Q: A lone tryptophan lies on a strand of this binding site, among helices and loops rich in nonpolar side chains. The target is an Activator of Hsp90 ATPase homologue 1/2-like C-terminal domain-containing protein from Flaviflexus, possibly just one domain of it.

Target sequence: MPLVTVSADDDRVDVTWSLTVAPAHAWDGLSSARGLHRWLGELIDGEIAPNSTFTIDHGQGYPCSSTVEIFEPGLALAYSWTFPDEPYSRVEWRIEPQDTGTLLHLNHSGLGDLADSYRDGWLAHLIYLEGHLLDTPLPMSMLMTVASTIGRR

Starting 91-residue minibinder: MEEFEEITEEELKEFVKNFTPEQKKYLYELLKGLPESEDEQAFILLFYMLNIAMKYGKIDSEESVKLAIKIYNKYKGNEPEFLKIIKELLE

In silico complex, binder last:
């Protein structure tokens, strides 16, 4: 089952997602520009690497700036998350090997009252990440439509 | 407004006909284990089914997203009914 658990509370989103790909493949999807362009956004500056900063354009010049805080290939990736008009927040990914795949854990903390909208956005992004990893990518132009569809619940 | 309508019963049946008997059995076994009360699991699992359809069938990625949204528009707030119908069509 892709979605194992999801929660959003006053300040954070937590997701656990089951992937059928190996941990190294999941890591490449999370960290490489090739993957990022298919599920999160356009890497327009820097790279995801130890002690690095990077910037991802989430569309129409809406950049998110990040500094990498944890970089453990195949295991854990954490970075700050800063949009121009939002408070500082932090994203942490953890990759847990399974017998037939990978369990992916996401935590996004520091969100305040943004947590509910970020929950819907992360579920859409994870649908897209899975599409990329299975080599059946979904059109990025429709990502926000998928997120809003989830949010109309 | 939304450019997507609700899926018709004919469209849903036609979508399921694109699967081979082996694919239907595989998808049915996945769905059989679902708790009947998973509100958003049904919608997310639909994208997983469409991912399989794209890999084995003739549906492209834009058509897949449109189809998922049309199914959701029909069955949102009634996910148990969606799961019942899709399991029957895959059976």
């Amino acid at each position: 089952m892709p979605l194992v658990t999801v929660s959003a509370d006053d300040d954070r989103v937590d997701v656990t997602w089951s992937l059928t790909v190996a941990p190294a493949h999941a890591w490449d999807g999370l960290s490489s520009a090739r993957g990022l362009h298919r599920w999160l956004g356009e890497l327009i500056d820097g790279e995801i690497a130890p002690n690095s900063t990077f910037t991802i354009d989430h569309g129409q010049g809406y950049p998110c700036s990040s500094t990498v805080e944890i970089f453990e290939p195949g295991l854990a990736l954490a970075y700050s998350w800063t949009f121009p008009d939002e408070p500082y927040s932090r994203v942490e990914w953890r990759i847990e090997p399974q017998d037939t795949g990978t369990l992916l854990h996401l935590n996004h903390s520091g969100l305040g009252d943004l947590a509910d909208s970020y929950r819907d956005g992360w579920l859409a992004h994870l649908i897209y990440l899975e599409g990329h990893l299975l080599d059946t990518p979904l059109p990025m132009s429709m990502l926000m439509t998928v997120a809003s569809t989830i949010g109309r619940r | 407004m939304e450019e997507f309508e609700e899926i018709t019963e004919e469209e849903l049946k036609e979508f399921v006909k694109n699967f081979t008997p082996e694919q239907k059995k595989y998808l049915y076994e996945l769905l059989k284990g679902l708790p009947e009360s998973e509100d958003e699991q049904a919608f997310i699992l639909l994208f997983y089914m469409l991912n399989i359809a794209m890999k084995y069938g003739k549906i492209d990625s834009e058509e897949s997203v449109k189809l998922a949204i049309k199914i959701y528009n029909k069955y949102k707030g009634n996910e148990p009914e969606f799961l019942k119908i899709i399991k029957e069509l895959l059976e």

How do they meet?

A: Mainly through the binder's third and fourth helices, with binder I44 against that tryptophan, target W17. All structures and binding effects here are computed, and none is measured. Each design is compared with the baseline, meaning the best design so far.

Q: Does I69H do anything to binding at all?

A: Yes, it is predicted to weaken it greatly. Binder I69, on helix 4, only grazes target T145 and T149, and with histidine the complex cannot be placed reliably. A polar ring may fit poorly here, but such light contacts don't explain so large a loss.

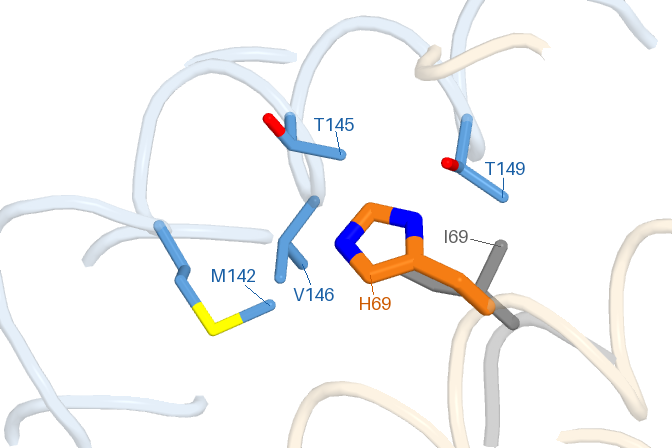
I69H laid onto the earlier pose near target M142, T145, V146 and T149, with the old side chain gray, the new one orange and target residues blue. Only one of the repeated predictions is pictured each time, with dashes for its possible hydrogen bonds; the discussion ignores those that don't recur across predictions.

Q: Is it true that M54Q+S61G would leave binding unaffected?

A: No, predicted binding rises, and this becomes the baseline. On helix 3, M54 rests against target T136 and L138, whereas Q54 stays against T136 and hydrogen bonds to its backbone. On helix 4, glycine reduces serine's contact with target L138 to a light brush along that loop. An amide plausibly suits the loop's available backbone, though this pair cannot separate the two mutations.

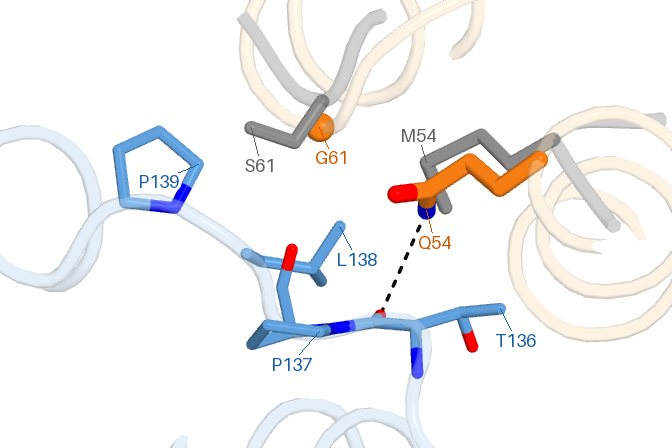
M54Q+S61G beside target T136, P137, L138 and P139.

Q: Which way does Y72K shift affinity?

A: Upward, by prediction, so it is carried forward. Lysine keeps tyrosine's contact with target T149 from helix 4 and also reaches target R152. Elsewhere, binder Q41 gains a hydrogen bond to the backbone of target V4, and binder V65 meets target V146. Since lysine and arginine are both positive, the benefit more likely comes from fit than from charge.

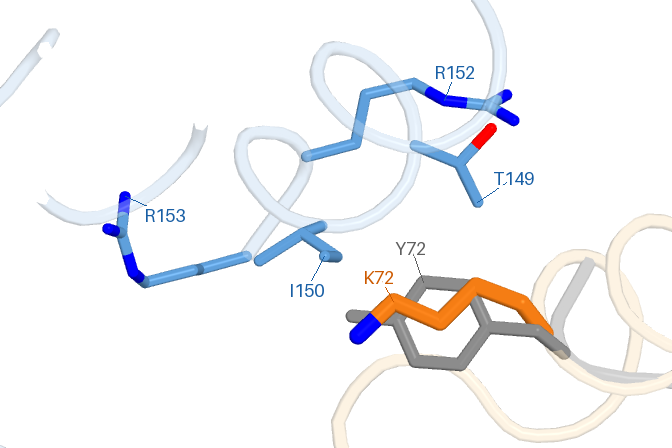
Y72K with target T149, I150, R152 and R153.

Q: True or false: relative to the baseline, E40D+N51M would favor binding.

A: False; it is predicted to disfavor binding. Both sit on helix 3. The shorter D40 keeps the salt bridge to target R119 and adds one to R153, but loses contact with L123. M51 lies against target E130, G131 and T136, giving up asparagine's hydrogen bond to T136 and its contact with L134. Either loss might outweigh the added salt bridge.

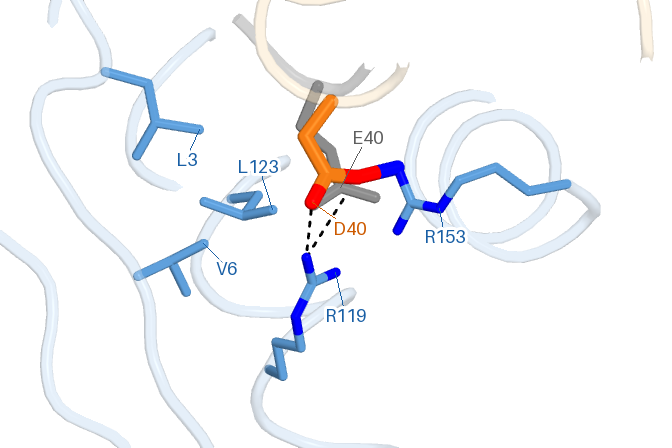
E40D near target R119, L123 and R153.

Q: Is the binder worse after N73V+K76M?

A: Yes, it is expected to bind worse. N73, on helix 4, hydrogen bonds to target R152, which valine's side chain cannot do, and V73 makes no lasting contact. In the following loop, the switch to methionine moves position 76 from target R153 to R152. The lost hydrogen bond is a plausible cause, though it is not isolated.

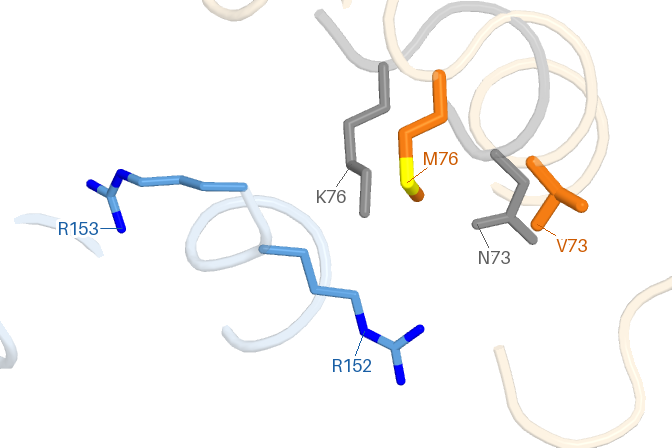
N73V+K76M beside target R152 and R153.

Q: Does F47Y+K76I have any effect on binding?

A: Yes, predicted binding weakens sharply. F47, on helix 3, nestles among target I127, L138 and V146. Tyrosine hydrogen bonds to target E130 but leaves L138 and V146, while binder I44 loses target W17 and I127. I76 touches both target R152 and R153. The hydroxyl may draw the ring out of its nonpolar seat, although K76I could contribute.

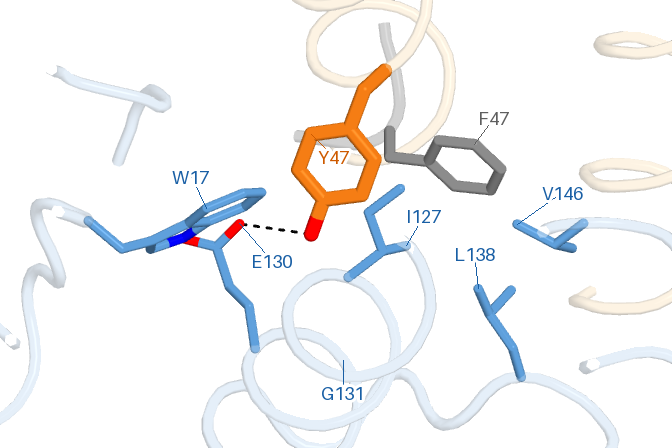
F47Y among target W17, I127, E130, L138 and V146.

Q: Would I44M+E62A leave binding unaffected?

A: No, modelled binding drops steeply. From helix 3, I44 spans target V4, W17 and I127, while methionine retains only W17. Position 62, on helix 4, merely skims target P139 and M142 with either side chain. That suggests branched isoleucine fills this hollow better than flexible methionine, without clearing E62A of a role.

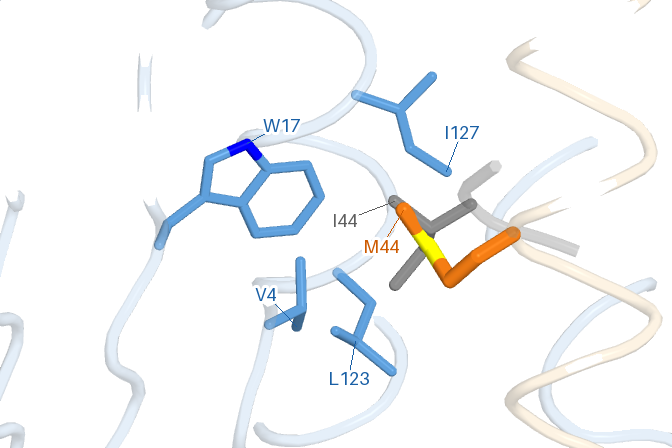
I44M with target V4, W17, L123 and I127.

Q: Predict the direction in which Q41A shifts affinity.

A: Downward; affinity likely drops. Q41, on helix 3, leans on target L3 and hydrogen bonds to the backbone of V4, and alanine does neither. Binder G33 picks up backbone hydrogen bonds to those same residues, but they apparently don't make up for the glutamine.

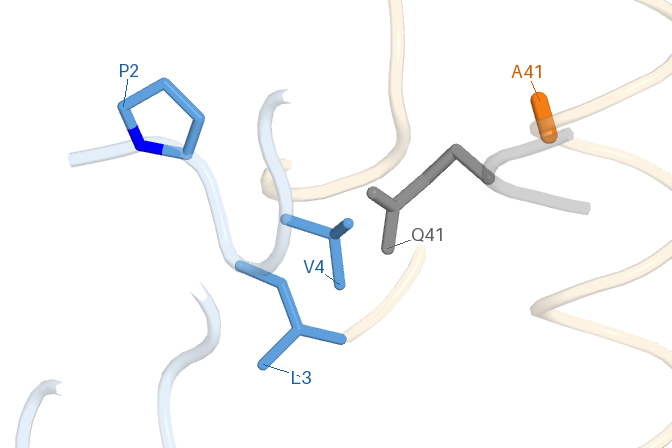
Q41A beside target P2, L3 and V4.

Q: True or false: Q41E+E62Q would favor binding.

A: False; the prediction is far weaker binding. E41 loses the bond to the backbone of target V4 and scarcely reaches L3, while position 62 stays peripheral. Glutamate has glutamine's shape but carries a charge and cannot donate a hydrogen bond. Together with Q41A, this suggests the neutral amide matters.

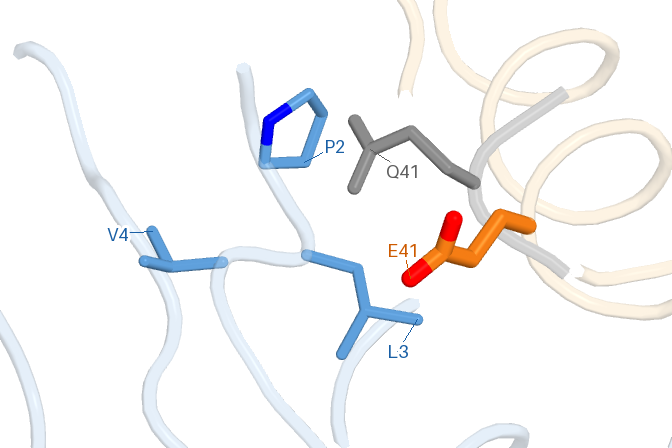
Q41E beside target P2, L3 and V4.

Q: Does L34I+Q54L make this a worse binder?

A: Yes, it is predicted to bind worse. In a binder loop, isoleucine loosens the contact that L34 has with target M1. L54 still touches target T136 but cannot hydrogen bond to its backbone. Nonpolar contact alone seems a poor substitute there, though L34I may share the cost.

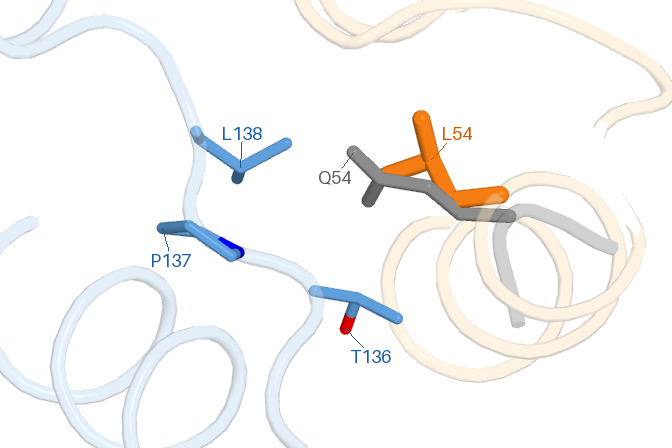
Q54L near target T136, P137 and L138.

Q: Does F47R+V65L do anything to binding?

A: Yes, it weakens the computed binding. R47 abandons target I127, L138 and V146 for contact with W17, a hydrogen bond to the backbone of S18 and a salt bridge with E130. L65 keeps valine's contacts with target L138, M142 and V146 and adds Y128 and P139. Meanwhile, binder E40 loses its salt bridge and Q41 its bond to target V4. As with tyrosine, polar gains at 47 may not repay leaving the nonpolar patch; leucine's own effect is unresolved.

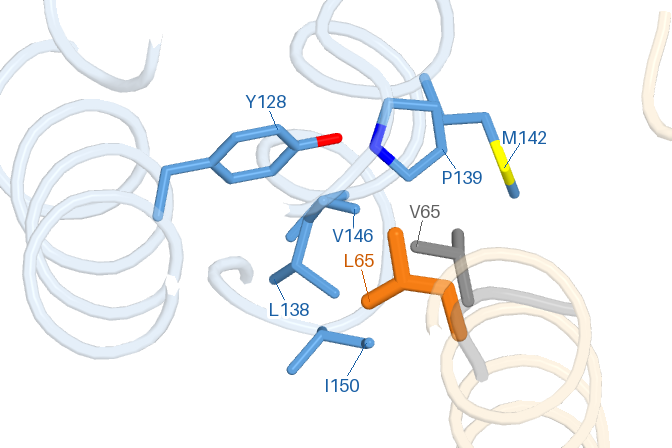
V65L among target Y128, L138, P139, M142 and V146.

Q: Is it true that K66R would leave binding unaffected?

A: Yes, it is essentially unaffected in the prediction, and the baseline stays. Both side chains only brush target M142 from helix 4, so exchanging one long positive residue for another probably changes little.

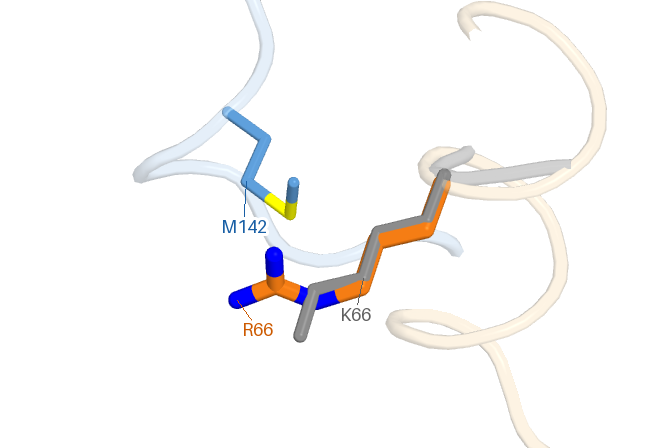
K66R beside target M142.

Q: In which direction does L45F+K76F move affinity?

A: Upward; affinity likely rises, and this is the new baseline. On helix 3, position 45 trades target P2 for target M1, and methionine is generally a good partner for an aromatic ring. F76 has no persistent target contact, whereas lysine touches R153. Binder I44 gains target L123, though binder E40 nears the like-charged target D120. Better nonpolar contact or one less positive charge near the arginines could each explain the gain.

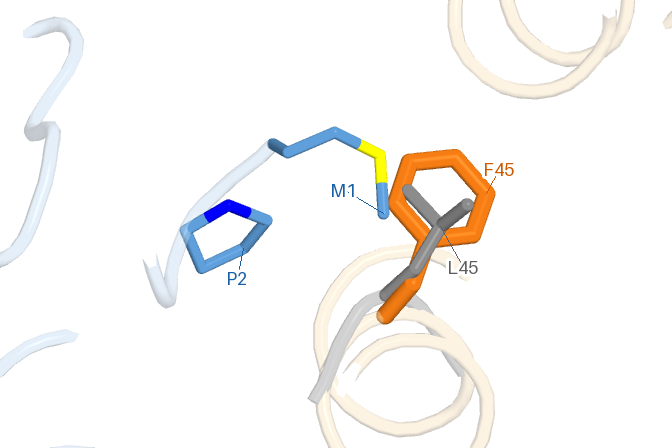
L45F beside target M1 and P2.

Q: True or false: Y48D would favor binding.

A: False; it is expected to disfavor it. From helix 3, Y48 bridges target P2 and L134. Aspartate keeps only P2 and brings a negative charge close to target E130, while binder F47 loses target V146 and I44 loses L123. Both repulsion and the missing ring probably hurt.

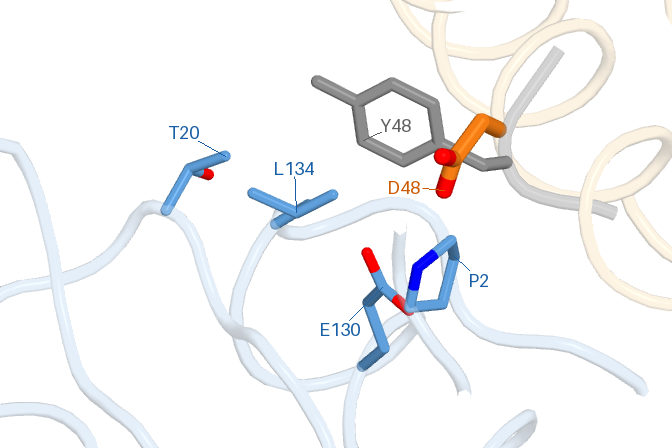
Y48D with target P2, T20, E130 and L134.

Q: Is the binder worse than the baseline after Y48D+N51L?

A: Yes, predicted binding is worse. D48 again sits near target E130. L51 touches target E130, G131 and L138 but, like methionine earlier, gives up L134 and the hydrogen bond to T136. Leucine offers no rescue, and since Y48D is already unfavorable alone, its own effect is unclear.

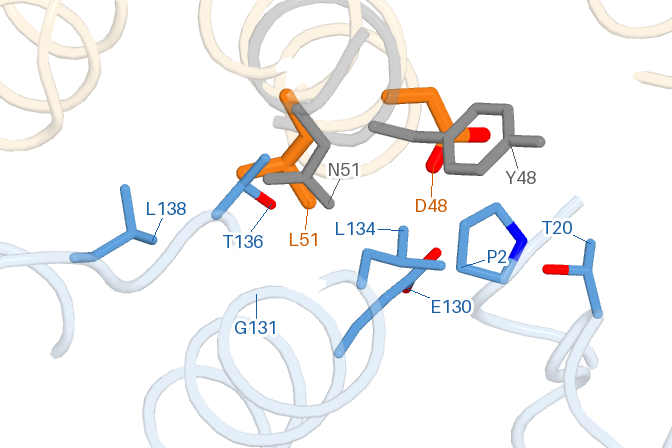
Y48D+N51L near target P2, E130, G131, L134, T136 and L138.

Q: Does Q54A affect binding at all?

A: Yes, it is predicted to weaken it greatly. In this baseline, Q54 hydrogen bonds to the backbone of target T136 and P137. Alanine still touches T136 but makes neither bond. This single mutation isolates the glutamine's value and, consistent with methionine and leucine here, points to the amide as the reason.

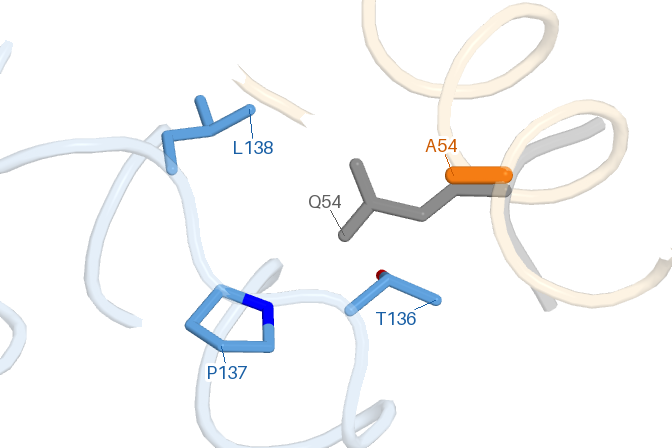
Q54A beside target T136, P137 and L138.

Q: Which design is best overall?

A: The one carrying L45F+M54Q+S61G+Y72K+K76F. It is predicted to bind far better than the start, with a confidently modelled interface.

Its sequence: MEEFEEITEEELKEFVKNFTPEQKKYLYELLKGLPESEDEQAFIFLFYMLNIAQKYGKIDGEESVKLAIKIKNKYFGNEPEFLKIIKELLE

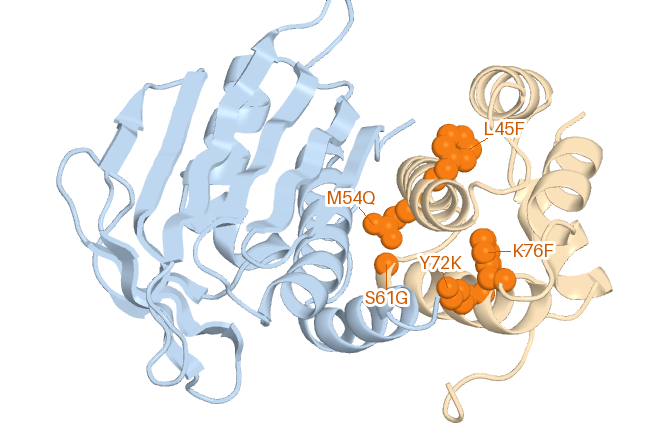
The whole final complex, with the target pale blue, the binder pale orange and the side chains that differ from the start as orange spheres.

Q: What does this target want from a binder?

A: The predictions favor a nonpolar center with neutral amides around it. Binder I44 supplies a branched side chain for target W17, L123 and I127, and F47 an unsubstituted ring for target I127, L138 and V146. Binder F43, Y48 and V65 extend that surface.

Among the amides, the clearest support is for binder Q54, which bonds to the backbone of target T136 and P137, and Q41, which bonds to that of L3 and V4. Binder N51 and N73 bond to target T136 and R152, and E40 pairs with target R119, but these three change only in paired mutations. Lysine is favored over tyrosine at binder 72, and arginine is tolerated at 66. F45, G61 and F76 come from favorable pairs, so their individual worth is unknown.

The predictions argue against histidine at binder 69, an acid at 48 near target E130, and removing the amide at 41 or 54. More tentatively, they disfavor methionine at 44 and polar groups at 47, even ones that gain a hydrogen bond or salt bridge.